The starting design was a 125-residue nanobody that sat with its CDR2 and CDR3 against a patch of loops and an adjoining helix on L-dopachrome isomerase from Eubacteriales.

Target: MPYISTKTNITIPKEKELIIKERLGKAIAILPGKSESWLMLSFEGDVSLYFQGKSDKPIAFVEVKLFGKSGNEAYNKLTSEISNILKEELSIDPGQIYVKYEEVSHWGYNGSNF

Starting nanobody: DVQLVESGGGLVQPGGSLRLSCAASGFTFSDYHMGWFRQAPGKEREFIGAINAKVNLAYYAISERGRFTISRDNSKNTLYLQMNSLRPEDTAVYYCAALLPSRRSYFEESDFQYWGQGTLVTVSS

Predicted structure:
Amino acid sequence: MPYISTKTNITIPKEKELIIKERLGKAIAILPGKSESWLMLSFEGDVSLYFQGKSDKPIAFVEVKLFGKSGNEAYNKLTSEISNILKEELSIDPGQIYVKYEEVSHWGYNGSNF
Amino acid sequence: DVQLVESGGGLVQPGGSLRLSCAASGFTFSDYHMGWFRQAPGKEREFIGAINAKVNLAYYAISERGRFTISRDNSKNTLYLQMNSLRPEDTAVYYCAALLPSRRSYFEESDFQYWGQGTLVTVSS
């Protein structure tokens, strides 16, 4: 049960959001046992973001939350893929992208926890 | 109080170039994303592209394929559209528009709050 939230200080054009959604849907499989079937995504463009005290370049902050755990190798591969997606689709330099992972032990669905 | 005034339109031969300007007043220009649209006779208004308020990054509709360049000068409250390699199909009224950023903006026509009255570009021999 993964959730990926993407915040950026630029507008995400509708066409690009749909492409990024599709590419993230494929990318989540890098985490063992995760698939698009359980993936939830959210996008926030035009967010007030500062990195190194500045906001004059494209910035992205990505949060990946998952029920359970994955390995550091899988996280590193997913970070690379997310960074490539945002570079290719939104022209955001990987040096302006943070990807944060949160492993959670409590996850609800359909009225109860797993 | 809010005004967007396009200029630089006119008659140009195929293969020629034009630079359109959009002078803005009555609002804080540097806080707004700015966009260009056009409407050819008998057609719906078409998105050309937009440029972000705070970040020097422009987004272009796929159909423009690198012939057009959007820029802005916040010190002059002016938006520009450089059009090169003009074709008869580029004949249209060109509009500038302003969008106050929100977390749900998509550069859709309905996201833009302020509109100019347009400038006519005719590409013809």
């Amino acid at each position: 049960m993964p959730y990926i939230s993407t915040k950026t200080n630029i507008t995400i054009p509708k066409e690009k959001e749909l492409i990024i959604k599709e590419r993230l849907g494929k990318a989540i499989a890098i985490l063992p046992g995760k698939s698009e079937s359980w993936l939830m995504l959210s996008f926030e463009g035009d967010v007030s973001l500062y990195f190194q005290g500045k906001s004059d370049k494209p910035i992205a902050f990505v949060e990946v939350k998952l029920f359970g755990k994955s390995g550091n190798e899988a996280y590193n591969k997913l970070t690379s893929e997310i960074s490539n997606i945002l570079k290719e689709e939104l022209s955001i330099d990987p040096g302006q992208i943070y990807v944060k992972y949160e492993e959670v032990s409590h996850w609800g669905y359909n009225g109860s926890n797993f | 109080d809010v005004q967007l005034v396009e200029s630089g339109g006119g008659l140009v031969q195929p293969g020629g170039s034009l630079r359109l300007s959009c002078a803005a007043s009555g609002f804080t220009f540097s806080d707004y994303h700015m966009g260009w649209f056009r409407q050819a006779p008998g057609k719906e208004r078409e998105f050309i592209g937009a440029i972000n308020a705070k970040v020097n990054l422009a987004y272009y509709a796929i159909s423009e394929r690198g012939r057009f360049t959007i820029s802005r000068d916040n010190s002059k409250n002016t938006l520009y559209l450089q059009m090169n390699s003009l074709r008869p199909e580029d004949t249209a009224v060109y509009y500038c528009a302003a969008l106050l950023p929100s977390r749900r903006s998509y550069f859709e026509e309905s996201d833009f709050q302020y509109w100019g009255q347009g400038t006519l570009v005719t590409v013809s021999s």

All structures and effects described here came from computation, with nothing measured at the bench. Numbering runs sequentially along each chain and follows no antibody scheme.

The binder's N52, V55 and L57 gathered around target I10, while its Y59 and F107 met at target P13. Binder H33 hydrogen-bonded to target T11 and D46, and CDR3 reached the target's acidic E17, E44 and D46.

The first variant carried Y106→R in CDR3, where the tyrosine had rested against K14 and E17 of the target helix. The predicted effect on binding was favorable, and this became the best design so far. The arginine stayed against K14, made a backbone-to-backbone hydrogen bond with it and formed a salt bridge with E17. Pairing with that charge probably accounted for the gain.

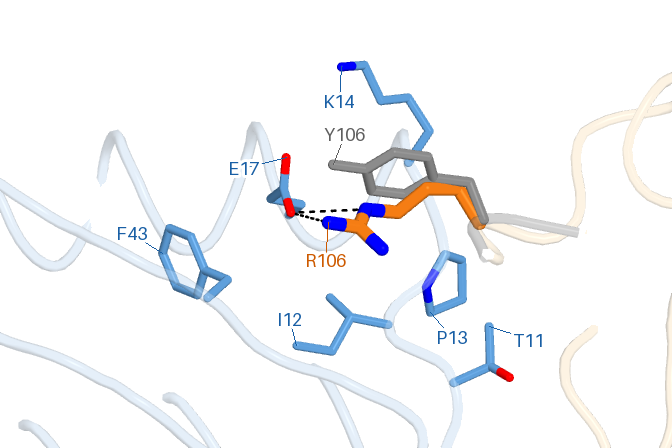
Y106→R beside target K14 and E17, with the old side chain gray, the new one orange and target residues blue. In every panel, a dashed line is a polar contact in that particular model; only those that persist from model to model count as bonds in the text.

Next came V55→Y, Y59→I, S105→A and F107→N. On the target, V55 had touched I10, K57 and P58; Y59 had met P13, E15 and K16; S105 had grazed T11, I12 and D46; and F107 had covered T11 and P13. Predicted binding went down sharply, and the nanobody could no longer be placed reliably. Taking both aromatic rings away from P13 was one plausible cause.

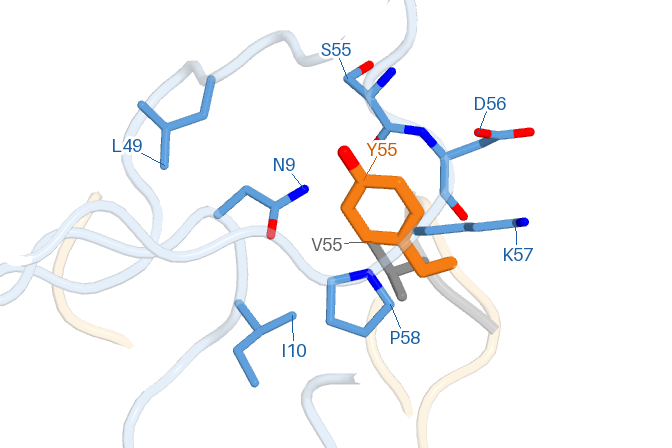
V55→Y, laid onto the earlier pose, near target I10, K57 and P58.

The same four positions, with their contacts around target I10 and P13, then received V55→Y, Y59→R, S105→I and F107→L. Applied to the best design so far, the set was predicted to disfavor binding strongly. Again no dependable pose emerged. Both variants removed the two rings and put a bulky tyrosine at binder position 55, so those explanations could not be separated.

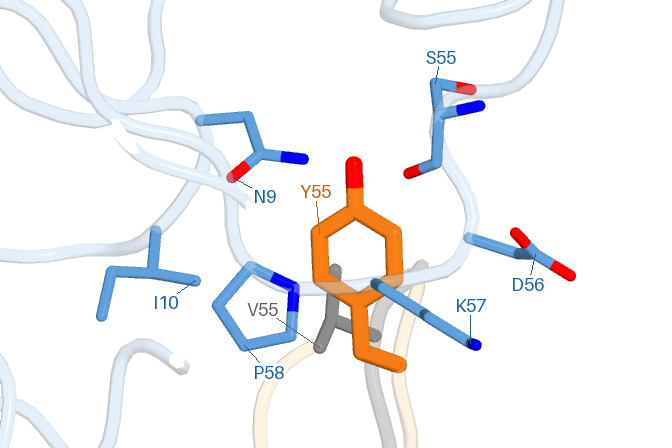
V55→Y from this variant, overlaid on the earlier pose, with target I10 and S55 through P58.

R103→H replaced the CDR3 arginine that had formed a salt bridge with target E44. The change seemed to do essentially nothing to modelled binding and was not kept. The histidine hydrogen-bonded to the backbone of target G45 and leaned on V47, which may have offset the lost charge pair.

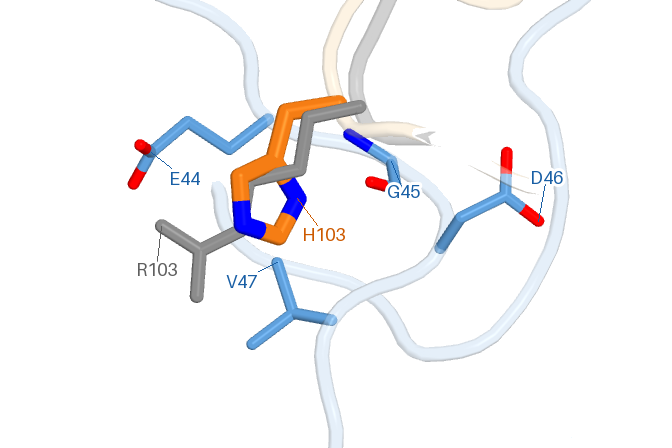
R103→H against target E44, G45, D46 and V47.

H33→R, F107→N and E108→Q altered the histidine bonded to target T11 and D46, the ring over T11 and P13, and a glutamate lying against K14. Introduced into this binder, they were a large setback for predicted binding. The complex was too uncertain to read contacts from. Arginine may have been too long for the histidine's place, or asparagine too polar for the phenylalanine's.

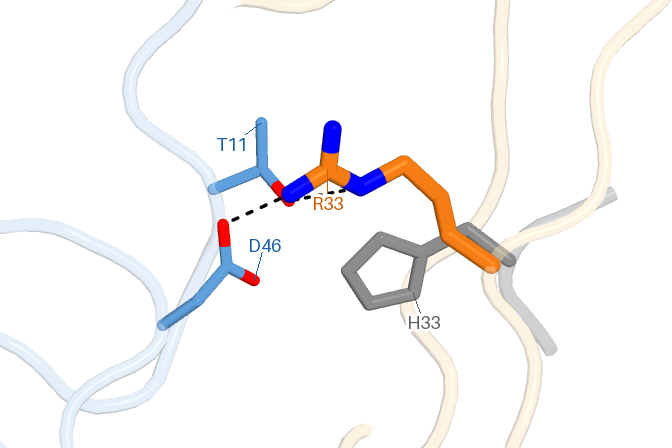
H33→R with target T11 and D46.

Another variant combined N52→D, S105→F and R106→L. N52 had touched target I10 and bonded to the T11 backbone, S105 had made only glancing contact, and R106 had held target K14 and E17. The computed effect on binding was severely detrimental, leaving no trustworthy pose. Leucine cannot form a salt bridge with E17, though the new charge or the added bulk could also have been responsible.

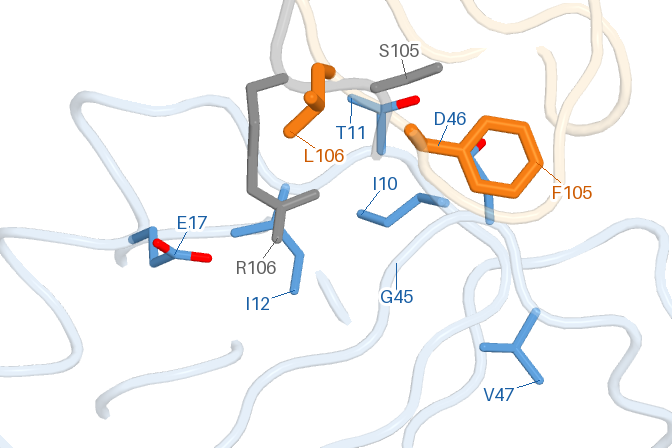
R106→L and S105→F, laid onto the earlier pose, near target T11, I12, E17 and D46.

L57→Q, Y59→F and F107→L changed the leucine on target I10, the tyrosine bonded to E15, and the ring over T11 and P13. Expected binding went down a long way. Q57 left I10 to hydrogen-bond with the backbone of target L90 and S91, F59 kept its neighbors but lost the E15 bond, and L107 still touched T11 and P13. The new polar contacts apparently did not repay what was given up.

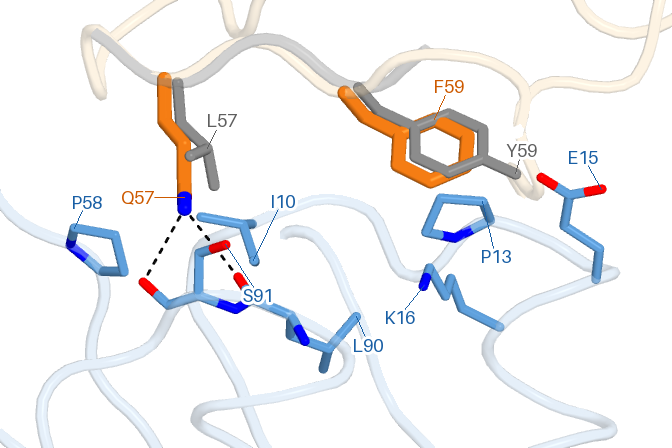
L57→Q and Y59→F among target I10, P13, E15, L90 and S91.

N52→Q lengthened the amide side chain that sat on target I10 and bonded to the T11 backbone. Applied to the best design so far, it was roughly binding-neutral in the prediction and was set aside. Glutamine kept both interactions and added some packing against T11, suggesting room for an extra methylene.

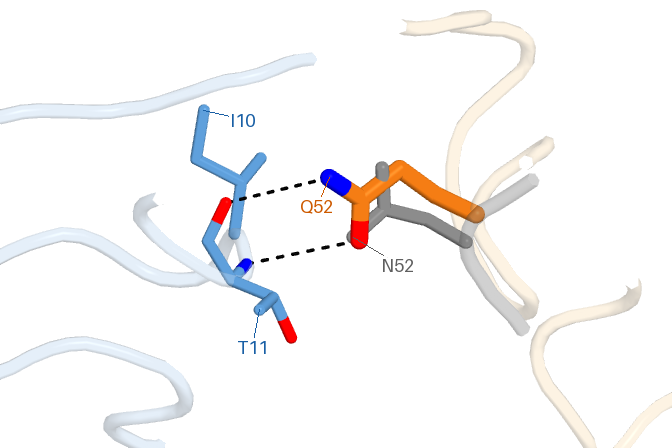
N52→Q with target I10 and T11.

R103→P, S105→A and R106→Y replaced the arginines paired with target E44 and E17, along with the lightly engaged serine between them. These changes seemed to hurt modelled binding badly. P103 only brushed target G45 and D46, A105 remained marginal, and Y106 lay against K14 and E17 with no salt bridge. Undoing the earlier gain at 106 probably contributed, and proline may have added to the cost.

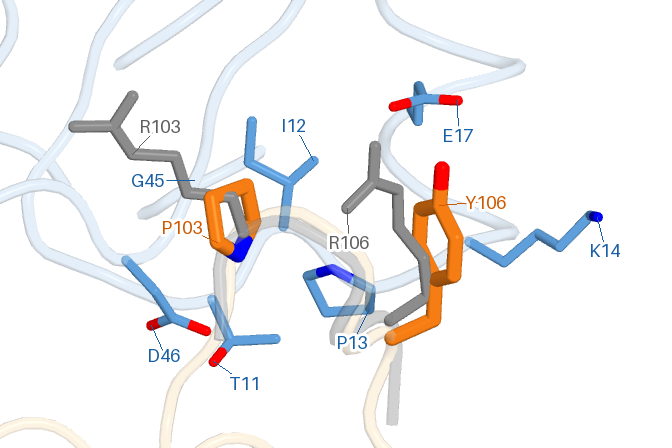
R106→Y and R103→P near target K14, E17, G45 and D46.

In the variant with N56→D, L99→M, L100→P and R103→G, only the arginine had held a steady contact, with target E44. Together they were a setback for predicted binding. Glycine hardly reached the target, although binder S102 gained a backbone hydrogen bond to D46, and M99 and P100 made no lasting contact. The binder's new D56 grazed the target's own D56, so like charges may have compounded the lost salt bridge.

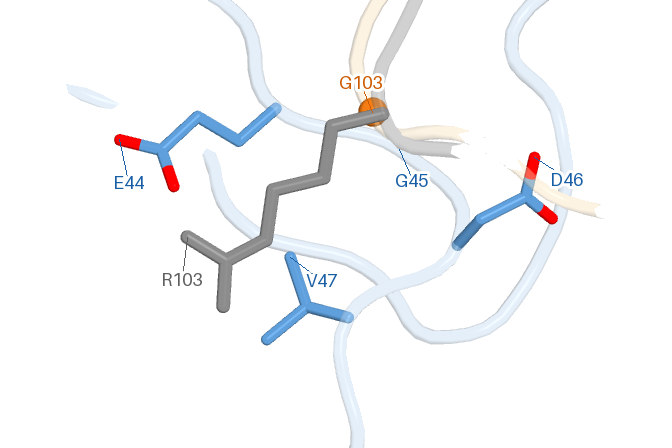
R103→G beside target E44 through V47.

N52→Q and R103→H were then combined with S105→A and E108→L. The old residues had, respectively, met target I10 and T11, paired with E44, skimmed the surface near I12, and lain against K14. The effect on computed binding was favorable, and all four were carried forward.

H103 hydrogen-bonded to the backbone of target G45 and D46 and touched V47. Q52 stayed on I10 without its T11 bond, A105 remained peripheral, and L108 lay against K14. Elsewhere, binder I62 reached target E15, and R106 bonded to the backbone of target F43. Since Q52 and H103 had each been neutral alone, the gain presumably came from the other two substitutions or from the combination.

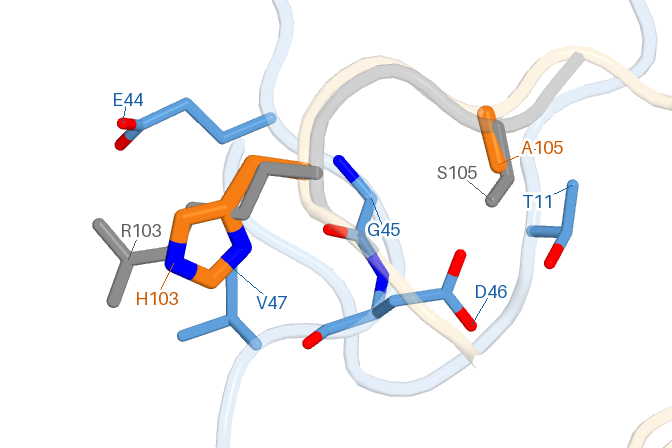
R103→H and S105→A with target T11 and E44 through V47.

V55→G removed the CDR2 side chain nestled among target I10, K57 and P58. Predicted binding fell steeply, and no convincing arrangement of the complex was found. This single substitution suggested that the spot needed filling, though glycine may also have loosened the loop.

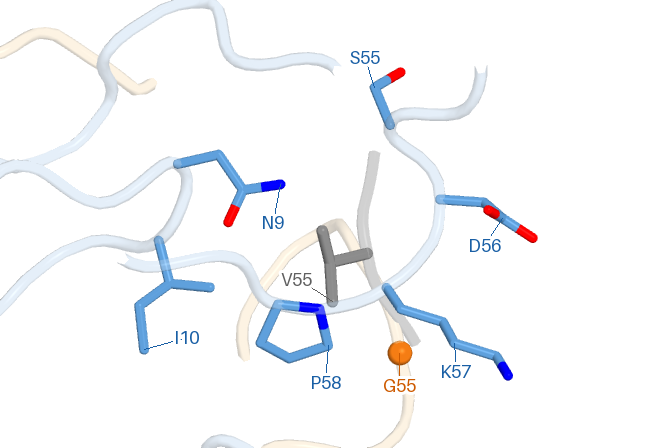
V55→G near target I10, K57 and P58.

That valine was changed again in V55→Q, alongside N56→P and L100→R. N56 had only skimmed target D56, and L100 had no regular partner. Applied to the best design so far, the trio was predicted to favor binding and was kept. Q55 preserved the valine's contacts and added a hydrogen bond to the backbone of target S55, while Q52 regained its bond to T11. P56 stayed marginal and R100 found no steady partner. The added bonds offered a likely explanation, although proline might also have stiffened CDR2.

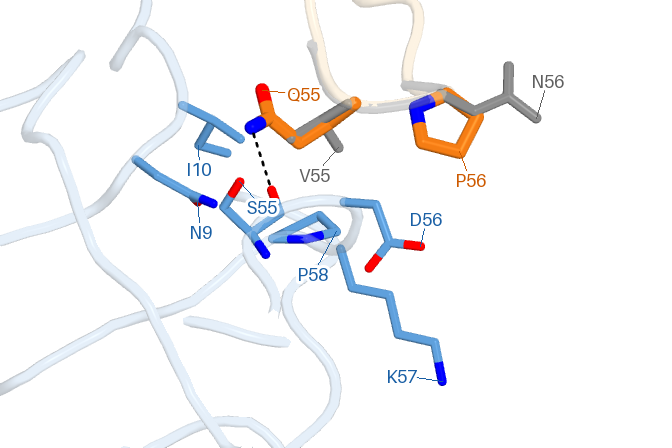
V55→Q and N56→P with target I10 and S55 through P58.

Q52→N, Q55→V and L108→E restored starting residues at positions touching target I10, the S55 loop and K14, while H103→G removed the histidine at G45 and D46. The changes seemed to hurt predicted binding greatly. The restored residues kept the packing, but the bond to target S55 vanished and G103 scarcely touched its neighbors. A backbone bond from binder S102 to target D46 apparently could not compensate.

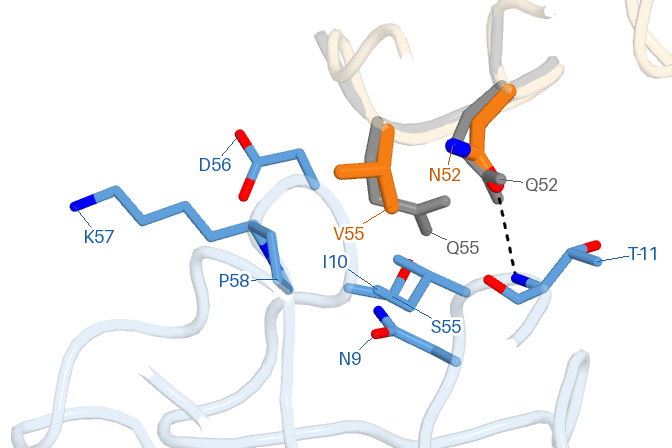
Q55→V and Q52→N near target I10, T11 and S55.

Q52→I put a branched hydrocarbon in place of the amide that touched target I10 and bonded to T11. Introduced into this binder, it was a major setback for expected binding, with no reliable pose. Isoleucine's side chain cannot hydrogen-bond, but an earlier improvement had also lacked the T11 bond, so poor steric fit or the covering of polar backbone may have mattered too.

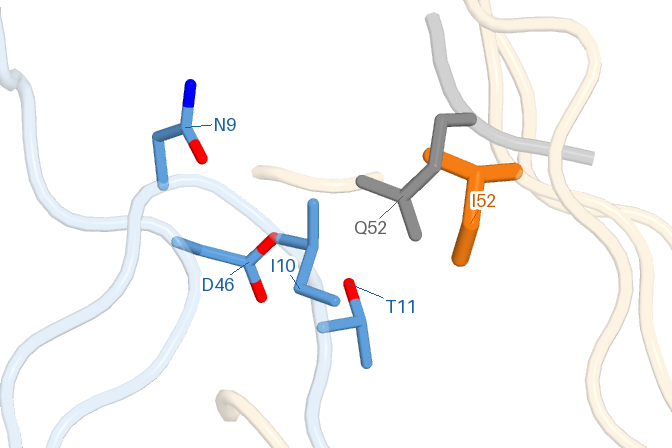
Q52→I with target N9, I10, T11 and D46.

Q52→N and Q55→V, both beside target I10, were next joined by H103→P and R106→G. The histidine had engaged target G45 through V47, and the arginine K14, E17 and F43. The modelled effect on binding was strongly detrimental. G106 retained only its backbone bond to K14, N52 lost contact with I10, and V55 lacked the S55 bond. P103 touched E44 and made a backbone bond with G45, and binder H33 settled against target D46, but these were probably small returns for the losses.

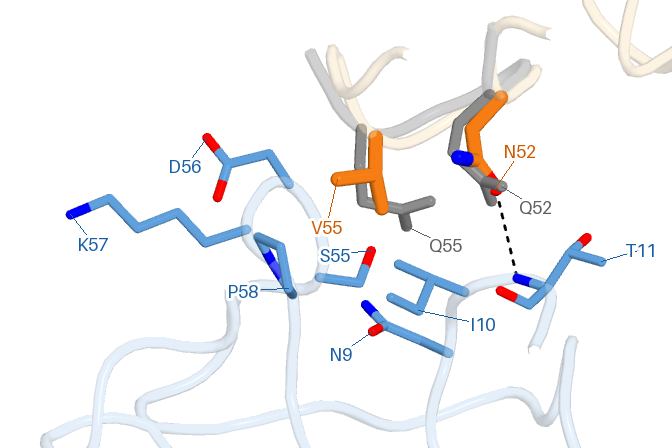
Q55→V and Q52→N beside target I10, T11, K57 and P58.

R106→W changed only that arginine, with its E17 salt bridge and F43 backbone bond on the target. Predicted binding went down markedly. Tryptophan still lay against K14 and E17 and hydrogen-bonded to both, but the salt bridge and the F43 bond were gone. As with tyrosine, an aromatic surface seemed a poor substitute for a charged guanidinium group.

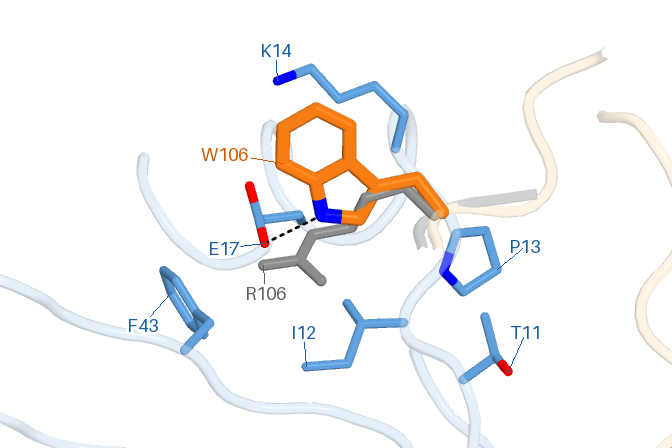
R106→W among target K14, E17 and F43.

K54→R, at a position just grazing target D56, came with Q55→V, H103→S and L108→E, which replaced residues touching the target's S55 loop, G45 loop and K14. Applied to the best design so far, the set disfavored computed binding. R54 and S103 made only faint contact, E108 stayed on K14, and V55 touched target D56, K57 and P58 but lost I10 and S55. Binder H33 and S102 gained contacts with target D46, which apparently did not replace the bonds from Q55 and H103.

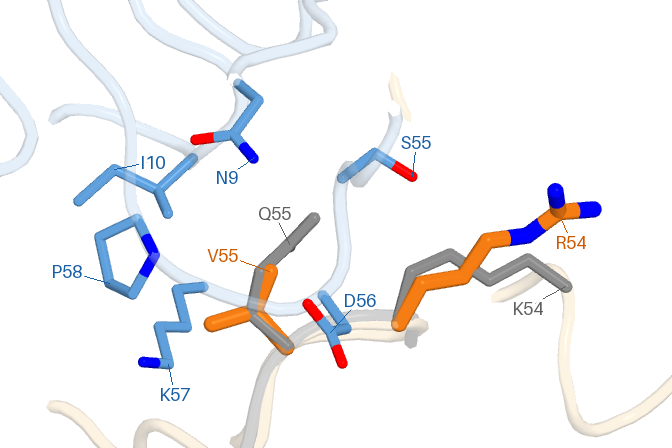
Q55→V and K54→R with target I10 and S55 through P58.

The best design overall carried N52→Q, V55→Q, N56→P, L100→R, R103→H, S105→A, Y106→R and E108→L. It was predicted to bind far better than the start, with a confidently modelled interface.

Final nanobody: DVQLVESGGGLVQPGGSLRLSCAASGFTFSDYHMGWFRQAPGKEREFIGAIQAKQPLAYYAISERGRFTISRDNSKNTLYLQMNSLRPEDTAVYYCAALRPSHRARFLESDFQYWGQGTLVTVSS

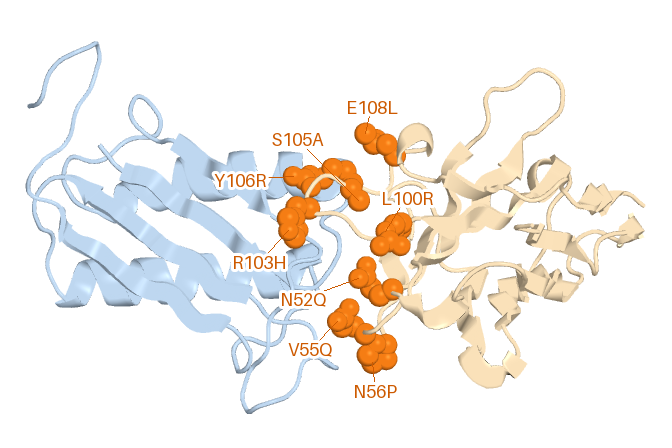
The whole final complex, with the target pale blue, the binder pale orange and the side chains that differ from the start as orange spheres.

The predictions favored a binder that covered the target's I10 and P13 while offering polar groups to its acidic side chains and exposed backbone. The clearest preference was for arginine at binder position 106, paired with target E17. Position 52 suited an amide, either asparagine or glutamine. Position 55 needed a side chain against target I10, K57 and P58, and glutamine there also reached the S55 backbone.

Other preferences rested on combined substitutions and were less certain: histidines at 33 and 103 near target D46, leucine at 57 on I10, tyrosine at 59 and phenylalanine at 107 around P13, and leucine at 108 against K14. The predictions argued directly against glycine at 55, isoleucine at 52, and tyrosine or tryptophan at 106. They also disfavored every combination that replaced F107 or put glycine, proline or serine at 103.